Student: The target is an outer membrane protein with a beta-barrel domain, from Aquabacterium.

Target sequence: MMSVASAQLYLGGGMGQARLKLDCSDVVLCDKTDTGGKGYVGYQITPVLALEGTYFNFGKATRKGPGGSASLKSTAIGVGVAGRAEVYKRVTVVGRPGLVTVEAKGAVNAATLVGTSNSSTPQVYFGAAAEVALVKNVKGFAVAHFSKTELDGESGSVRLVTVGLQYGF

Starting binder: LEALLERLKRGNPDFGERAEKRIKGKSPKEAMNAFFEAFWEYLDEVEDEDEAKNFATILVALAELFVLYIEAAEEAN

The two are predicted to dock like this:
């Protein structure tokens, strides 16, 4: 009971939209945006500094063309640091640099090749967020998250914008 | 909501005008969707790696809108 009061655990989660930057100039169907989300647990060390473990779901991007189709589903898990600065009453801005392992699952369905591919690559991430106090122990947040995904030597930028709730114990 | 839009327009006039056009006259749920659409348009047009303060103003507004949405949902039961 008292051990919880000396350092603050928090748990957060949210949903929003993820966007993968894809080249759509040569495709019949291009799906750049999908529903995504994040979930995280954090440990507040000081009023400014926290450690976080986080999970990202970047959704699925699909590329279709004359020769067939390809899709890429990306998720990530990792750790990072959160730095917080209160900008005015009830409102805090957060910077979140860290490292993730990004898993990418690709599927190819073409006349010459049908198959799947998987990767797990280390990537950096950065998140910019705002937190607004809602009630005791609960904050609402919005975050823009930036990272990358990679499969078979090709890489692309991933952006995720989410809103959600954070609960402090 | 009006105070939120005025703060947003003061901090980022270009984005604030776009967001207001999309949000005006909409329900809280529709306002959230409209804000996301405006933000993605902004991100597509901004090619430079802008400083966090440009995004911070937008993210604060989005977080406040989400809190208003949650408060409205609780009142409706």
């Amino acid at each position: 009971m008292m051990s919880v009061a000396s350092a603050q655990l928090y748990l957060g989660g949210g949903m929003g939209q993820a966007r993968l930057k894809l080249d759509c100039s040569d495709v019949v169907l291009c799906d750049k945006t999908d529903t995504g989300g994040k979930g995280y647990v954090g440990y507040q060390i000081t009023p400014v500094l926290a450690l976080e473990g986080t999970y990202f779901n970047f959704g699925k991007a699909t590329r279709k063309g004359p020769g067939g189709s390809a899709s890429l589903k990306s998720t990530a898990i990792g750790v990072g640091v959160a730095g917080r600065a209160e900008v005015y009453k009830r409102v805090t801005v957060v910077g979140r640099p860290g490292l993730v392992t990004v898993e990418a699952k690709g599927a190819v369905n073409a006349a010459t090749l049908v198959g799947t591919s998987n990767s797990s690559t280390p990537q950096v991430y950065f998140g910019a967020a705002a937190e607004v106090a809602l009630v005791k122990n609960v904050k609402g947040f919005a975050v823009a998250h930036f990272s990358k995904t990679e499969l078979d030597g090709e890489s692309g930028s991933v952006r995720l914008v989410t809103v959600g709730l954070q609960y402090g114990f | 909501l009006e105070a939120l839009l005025e703060r947003l327009k003061r901090g980022n006039p270009d984005f604030g005008e776009r967001a207001e056009k999309r949000i005006k006259g909409k329900s809280p749920k529709e306002a959230m969707n409209a804000f996301f659409e405006a933000f993605w348009e902004y991100l597509d047009e901004v090619e430079d790696e802008d400083e966090a303060k440009n995004f911070a103003t937008i993210l604060v507004a989005l977080a406040e809108l989400f809190v208003l949405y949650i408060e409205a949902a609780e009142e409706a039961n």

Tutor: Every structure and binding effect here is a prediction, and nothing has been measured.

Student: The first variant makes D50I in a binder loop and A52F in helix 4, where neither original residue steadily touches the target. What happens?

Tutor: It ranks better and becomes the parent. F52 lies against target F126 and A128, while I50 grazes target F146. The barrel's nonpolar surface probably welcomes the added hydrophobic bulk.

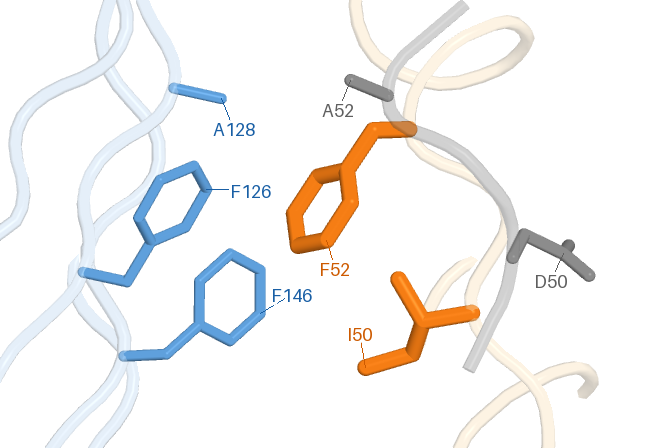
A52F and D50I near target F126, A128 and F146, with old side chains gray, new ones orange and target residues blue. The close-ups each come from a single predicted structure, whose polar contacts are dashed; a bond that most other predictions lack is treated as absent in the text.

Student: What about M32F and F36Y in helix 3? Both old residues touch target V163, and F36 also meets G16, Q17 and V161.

Tutor: The pair is computed to be favorable and is kept. F32 still covers V163, and Y36 hydrogen-bonds to the backbone of Q17 and V161, plausibly anchoring the helix.

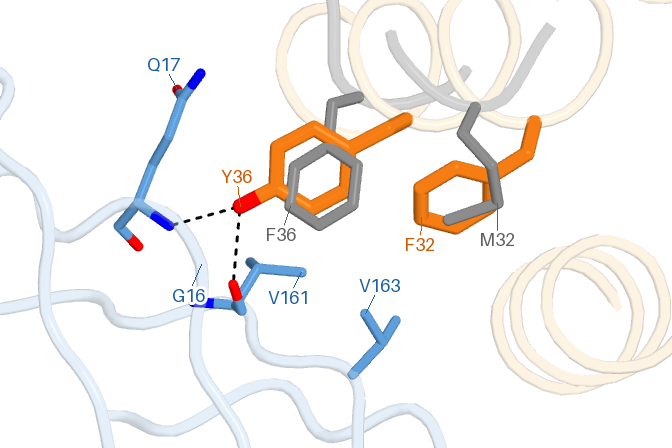
F36Y and M32F with target G16, Q17, V161 and V163.

Student: Next come I50L, F55I and L59I. I50 touches target F146; F55 touches A128, A144 and F146; L59 touches A128, A129, A142 and V143.

Tutor: This ranks better and carries forward. I55 retains only A128, but binder F52 gains target V93 and G95, and binder L43 reaches F146. Trimming position 55 may let its neighbors settle closer.

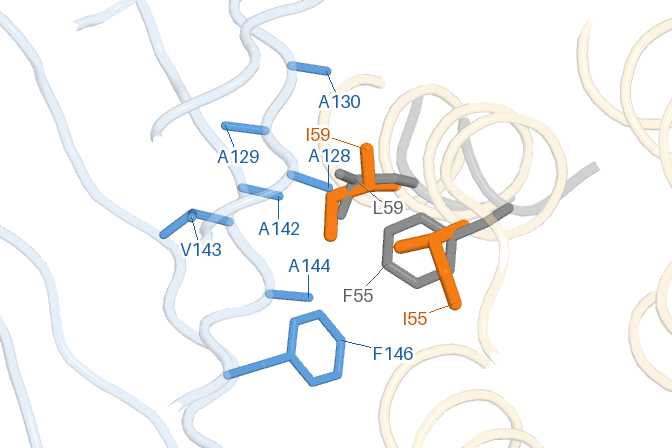
L59I and F55I with target A128, A129, A142, V143, A144 and F146.

Student: And E47A, D48E and E71I? Loop residue E47 has a backbone hydrogen bond with target R159, D48 has no lasting partner, and E71 brushes target R90 and L134.

Tutor: That ranks far worse. The binder moves, A47 and E48 only skim R159, and F32 and F52 lose contacts. Removing two acids near target arginines may contribute.

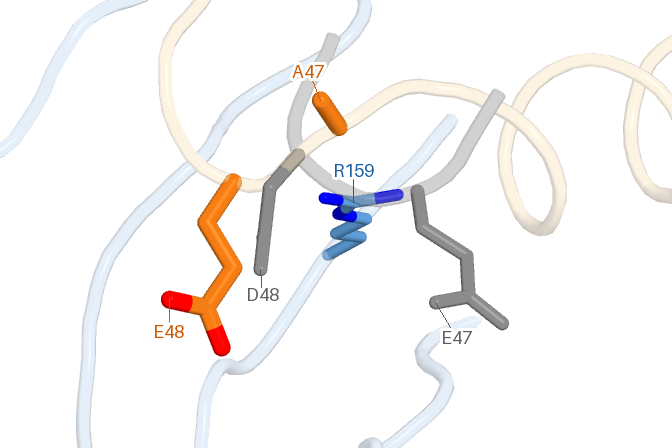
E47A and D48E beside target R159.

Student: How about I59T with E74A? I59 rests on target A128, A129, A142 and V143, while E74 makes no regular contact.

Tutor: These are computed to be favorable, giving a new parent. T59 keeps A129 and A142, and binder I55 picks up target F146. A compact residue may fit better over these alanines.

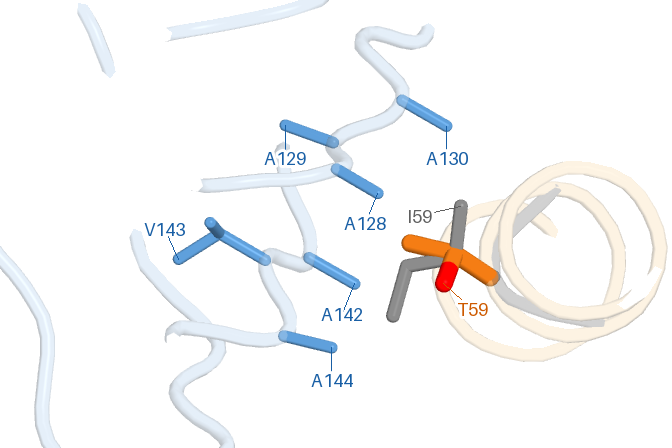
I59T with target A128, A129, A142 and V143.

Student: What of R7V in helix 1 and F32L? R7 leans on target Y88, and F32 on V163.

Tutor: The variant ranks worse. V7 hardly reaches Y88, and L32 loses V163. Both replacements probably lack the necessary reach.

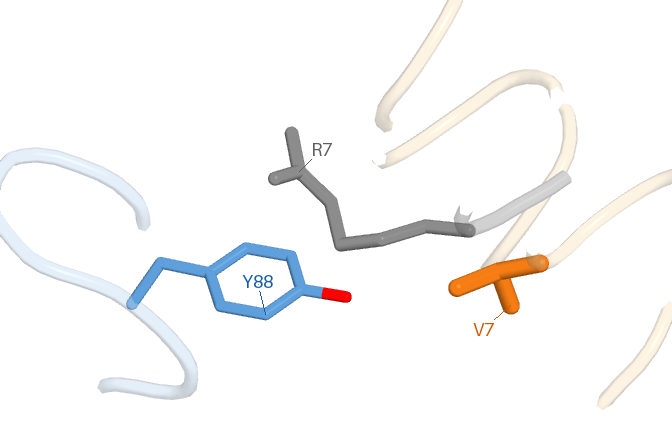
R7V beside target Y88.

Student: Suppose we take F32I and F52I. F32 covers target V163, and F52 spans V93, G95, F126 and A128.

Tutor: They are computed to be strongly unfavorable. Neither isoleucine holds a contact, the binder repositions, and Y36 loses its hydrogen bonds. Branched side chains seem poor substitutes for these broad rings.

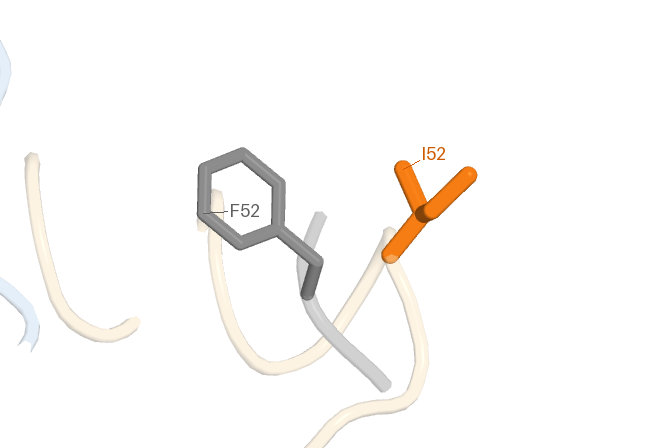
F52I, with the old binder laid onto the new pose and no target residue near enough to draw.

Student: Then I55M and L62Q? I55 touches target A128 and F146, and L62 touches A142 and V163.

Tutor: This one ranks worse. M55 loses A128, and Q62 loses V163. A polar amide probably suits that greasy patch poorly.

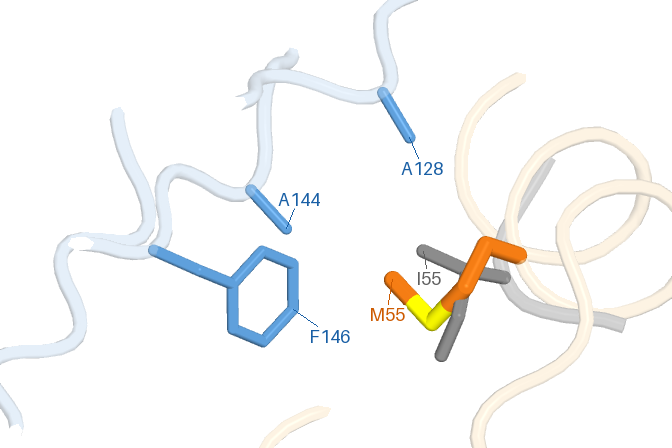
I55M with target A128, A144 and F146.

Student: Consider F39W, E47T and L62F. F39 sits on target A144 and V161, E47 bonds to R159, and L62 meets A142 and V163.

Tutor: Together they rank far worse. The larger rings keep the same partners, while T47 loses R159. That loss or crowding could be responsible.

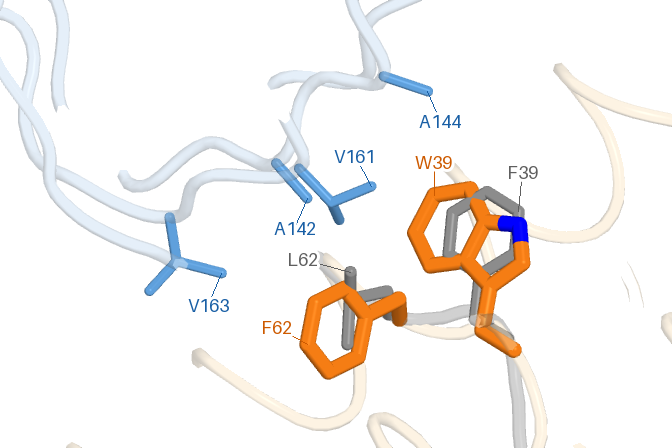
L62F and F39W with target A142, A144, V161 and V163.

Student: What about D48W and T59M? D48 grazes target R159, and T59 touches A129 and A142.

Tutor: The pair is computed to be unfavorable. W48 finds no partner. M59 adds target V143 and A144, but binder W40, I55 and E64 lose contacts, so its length may disturb the wider fit.

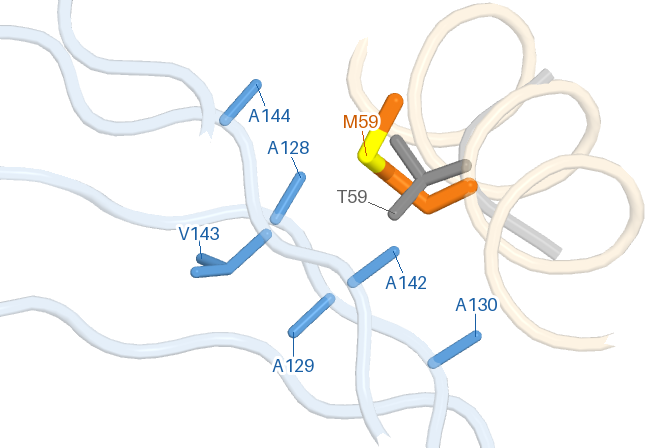
T59M with target A129, A142, V143 and A144.

Student: Now Y36H, F39W and F52M. Y36 bonds to the target backbone, F39 covers A144 and V161, and F52 spans V93, G95, F126 and A128.

Tutor: The result ranks much worse. H36 loses the hydrogen bonds, W39 only brushes its partners, and M52 keeps just F126. Loosening three sites at once likely explains it.

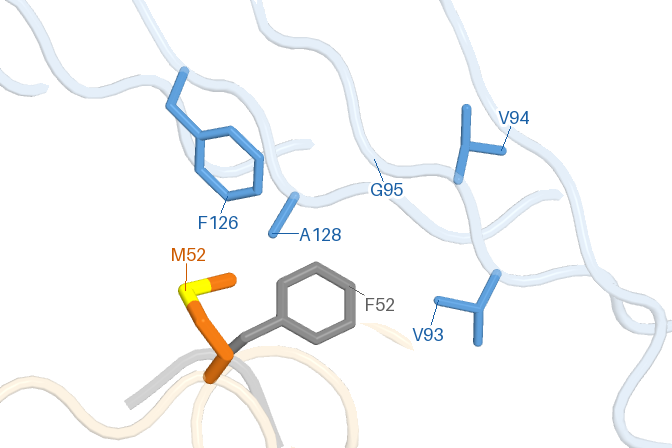
F52M with target V93, G95, F126 and A128.

Student: And R7I with W40T? R7 touches target Y88, and W40 stretches across Q17, R19, R159, L160 and V161.

Tutor: That ranks worse. I7 scarcely meets Y88, T40 retains only Q17, and the binder's backbone bonds to R159 disappear. Threonine presumably cannot replace tryptophan's broad face.

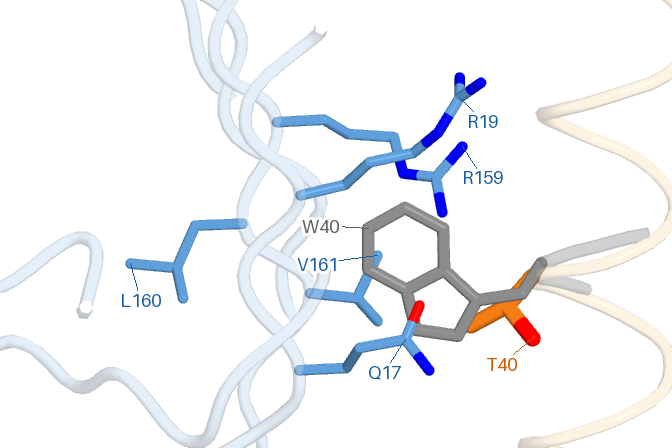
W40T with target Q17, R19, R159, L160 and V161.

Student: How do L1M, L50I and I70L fare? L1 has no steady partner, L50 touches target F146, and I70 skims L134 and L165.

Tutor: They are computed to be favorable and join the parent. The new residues make the same contacts, and binder E71 loses a salt bridge to target R90, so contacts don't explain the gain.

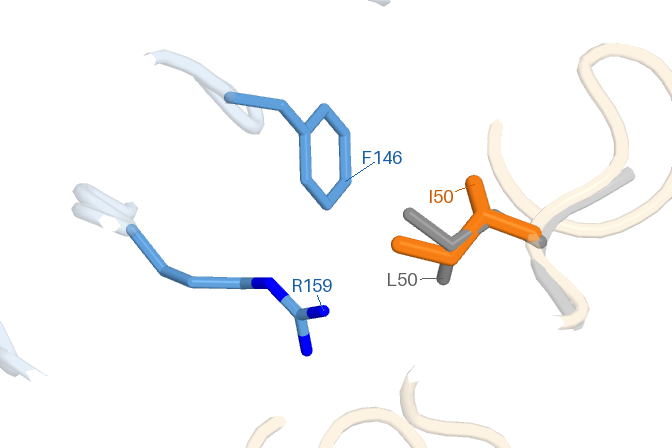
L50I with target F146 and R159.

Student: What about D44S and A63S? D44 forms a salt bridge with target R19, and A63 nestles against A130, F141 and A142.

Tutor: The ranking is about level, so the parent stays. S44 hydrogen-bonds to R19, and S63 keeps alanine's partners. Serine apparently preserves enough at both sites.

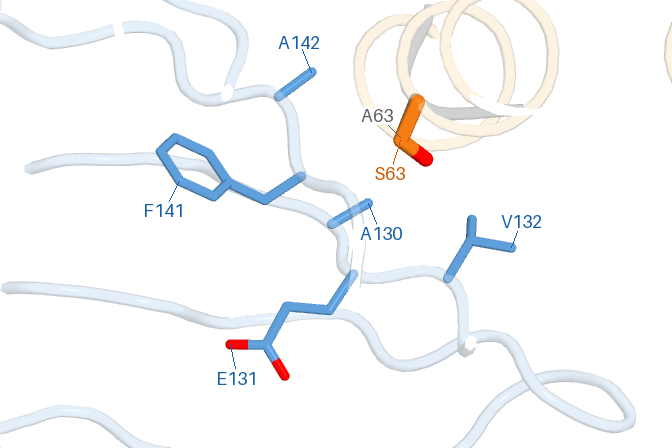
A63S with target A130, F141 and A142.

Student: Take W40L, T59F and V60I. W40 covers target Q17, R19 and R159 through V161; T59 meets A129 and A142; V60 meets V91 and A130.

Tutor: They rank far worse, and no binding arrangement is predicted reliably enough to read contacts. Losing tryptophan while crowding helix 4 is a possible cause.

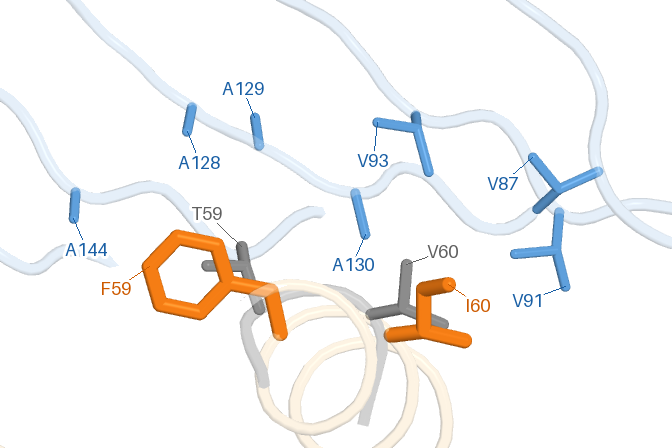
T59F and V60I with target V91, A129 and A130.

Student: And Y36L with F39R? Y36 bonds to the backbone of target Q17 and V161, and F39 rests on A144 and V161.

Tutor: This is computed to be highly unfavorable. L36 loses contact, and R39 hydrogen-bonds to Q17 but leaves A144. That bond probably cannot repay losing two rings and placing a charge beside nonpolar residues.

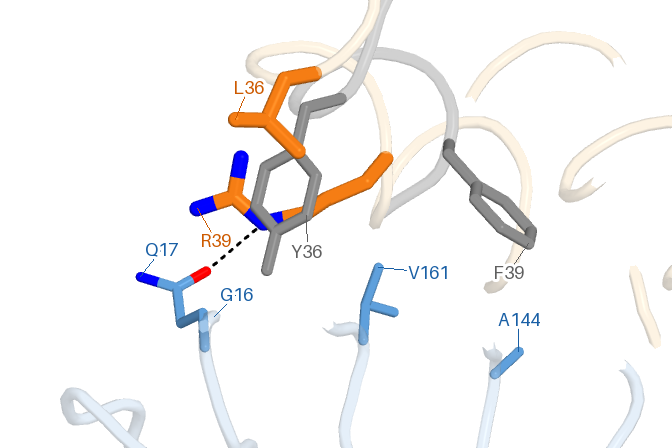
F39R and Y36L with target Q17, A144 and V161.

Student: What of Y36F and E64I? Y36 has those backbone bonds, and E64 lies against target V91.

Tutor: The variant ranks far worse. F36 still touches Q17 and V161 but cannot hydrogen-bond, and I64 trades V91 for a glancing contact with V132. This suggests the hydroxyl matters, though E64I may share the cost.

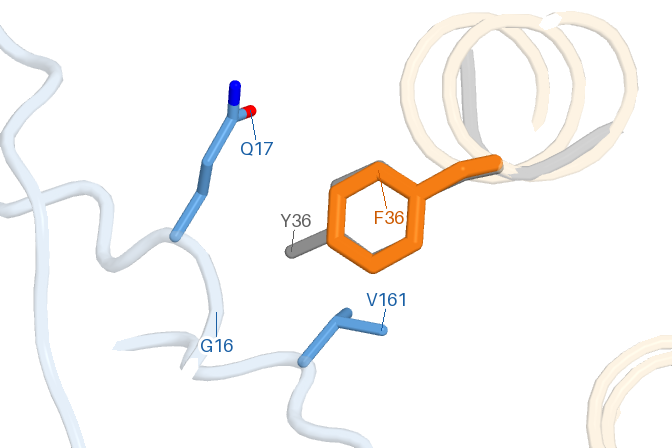
Y36F with target G16, Q17 and V161.

Student: Which design is best overall?

Tutor: The current parent, which carries L1M, M32F, F36Y, D50I, A52F, F55I, L59T, I70L and E74A. It ranks far better than the start, with a confidently predicted interface.

Final binder: MEALLERLKRGNPDFGERAEKRIKGKSPKEAFNAFYEAFWEYLDEVEDEIEFKNIATITVALAELFVLYLEAAAEAN

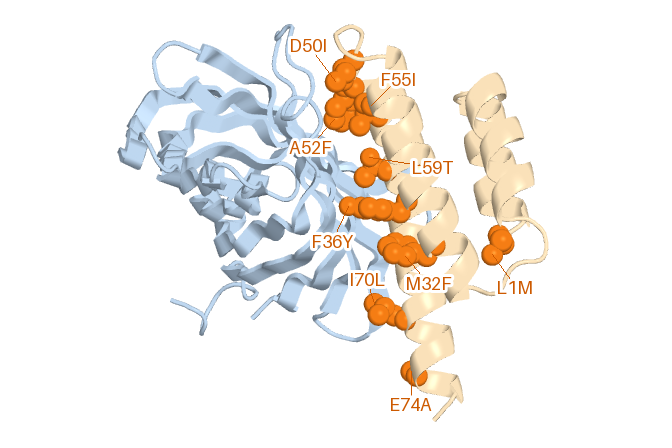
The final complex, with the target pale blue, the binder pale orange and side chains that differ from the start as orange spheres.

Student: So what does this target want from a binder?

Tutor: The predictions favor helices 3 and 4 lying across its largely nonpolar strands, though changes always came in groups, so individual roles are inferred.

In binder helix 3, they favor phenylalanine at 32 over target V163, tyrosine at 36 bonding to the Q17 and V161 backbone, phenylalanine at 39 over A144 and V161, and tryptophan at 40 spanning Q17, R19 and R159. In helix 4, they favor phenylalanine at 52 near target G95 and F126, isoleucine at 55, compact threonine at 59, and leucine at 62 against A142 and V163. Isoleucine or leucine at 50 covers target F146.

Around the edges, they support keeping binder R7 against target Y88 and E47 beside R159, while serine seems tolerated at 44 and 63. They argue against shrinking the rings at 32, 36, 40 and 52, dropping the hydroxyl at 36, adding bulk at 39, 59 or 62, and putting arginine at 39 or glutamine at 62.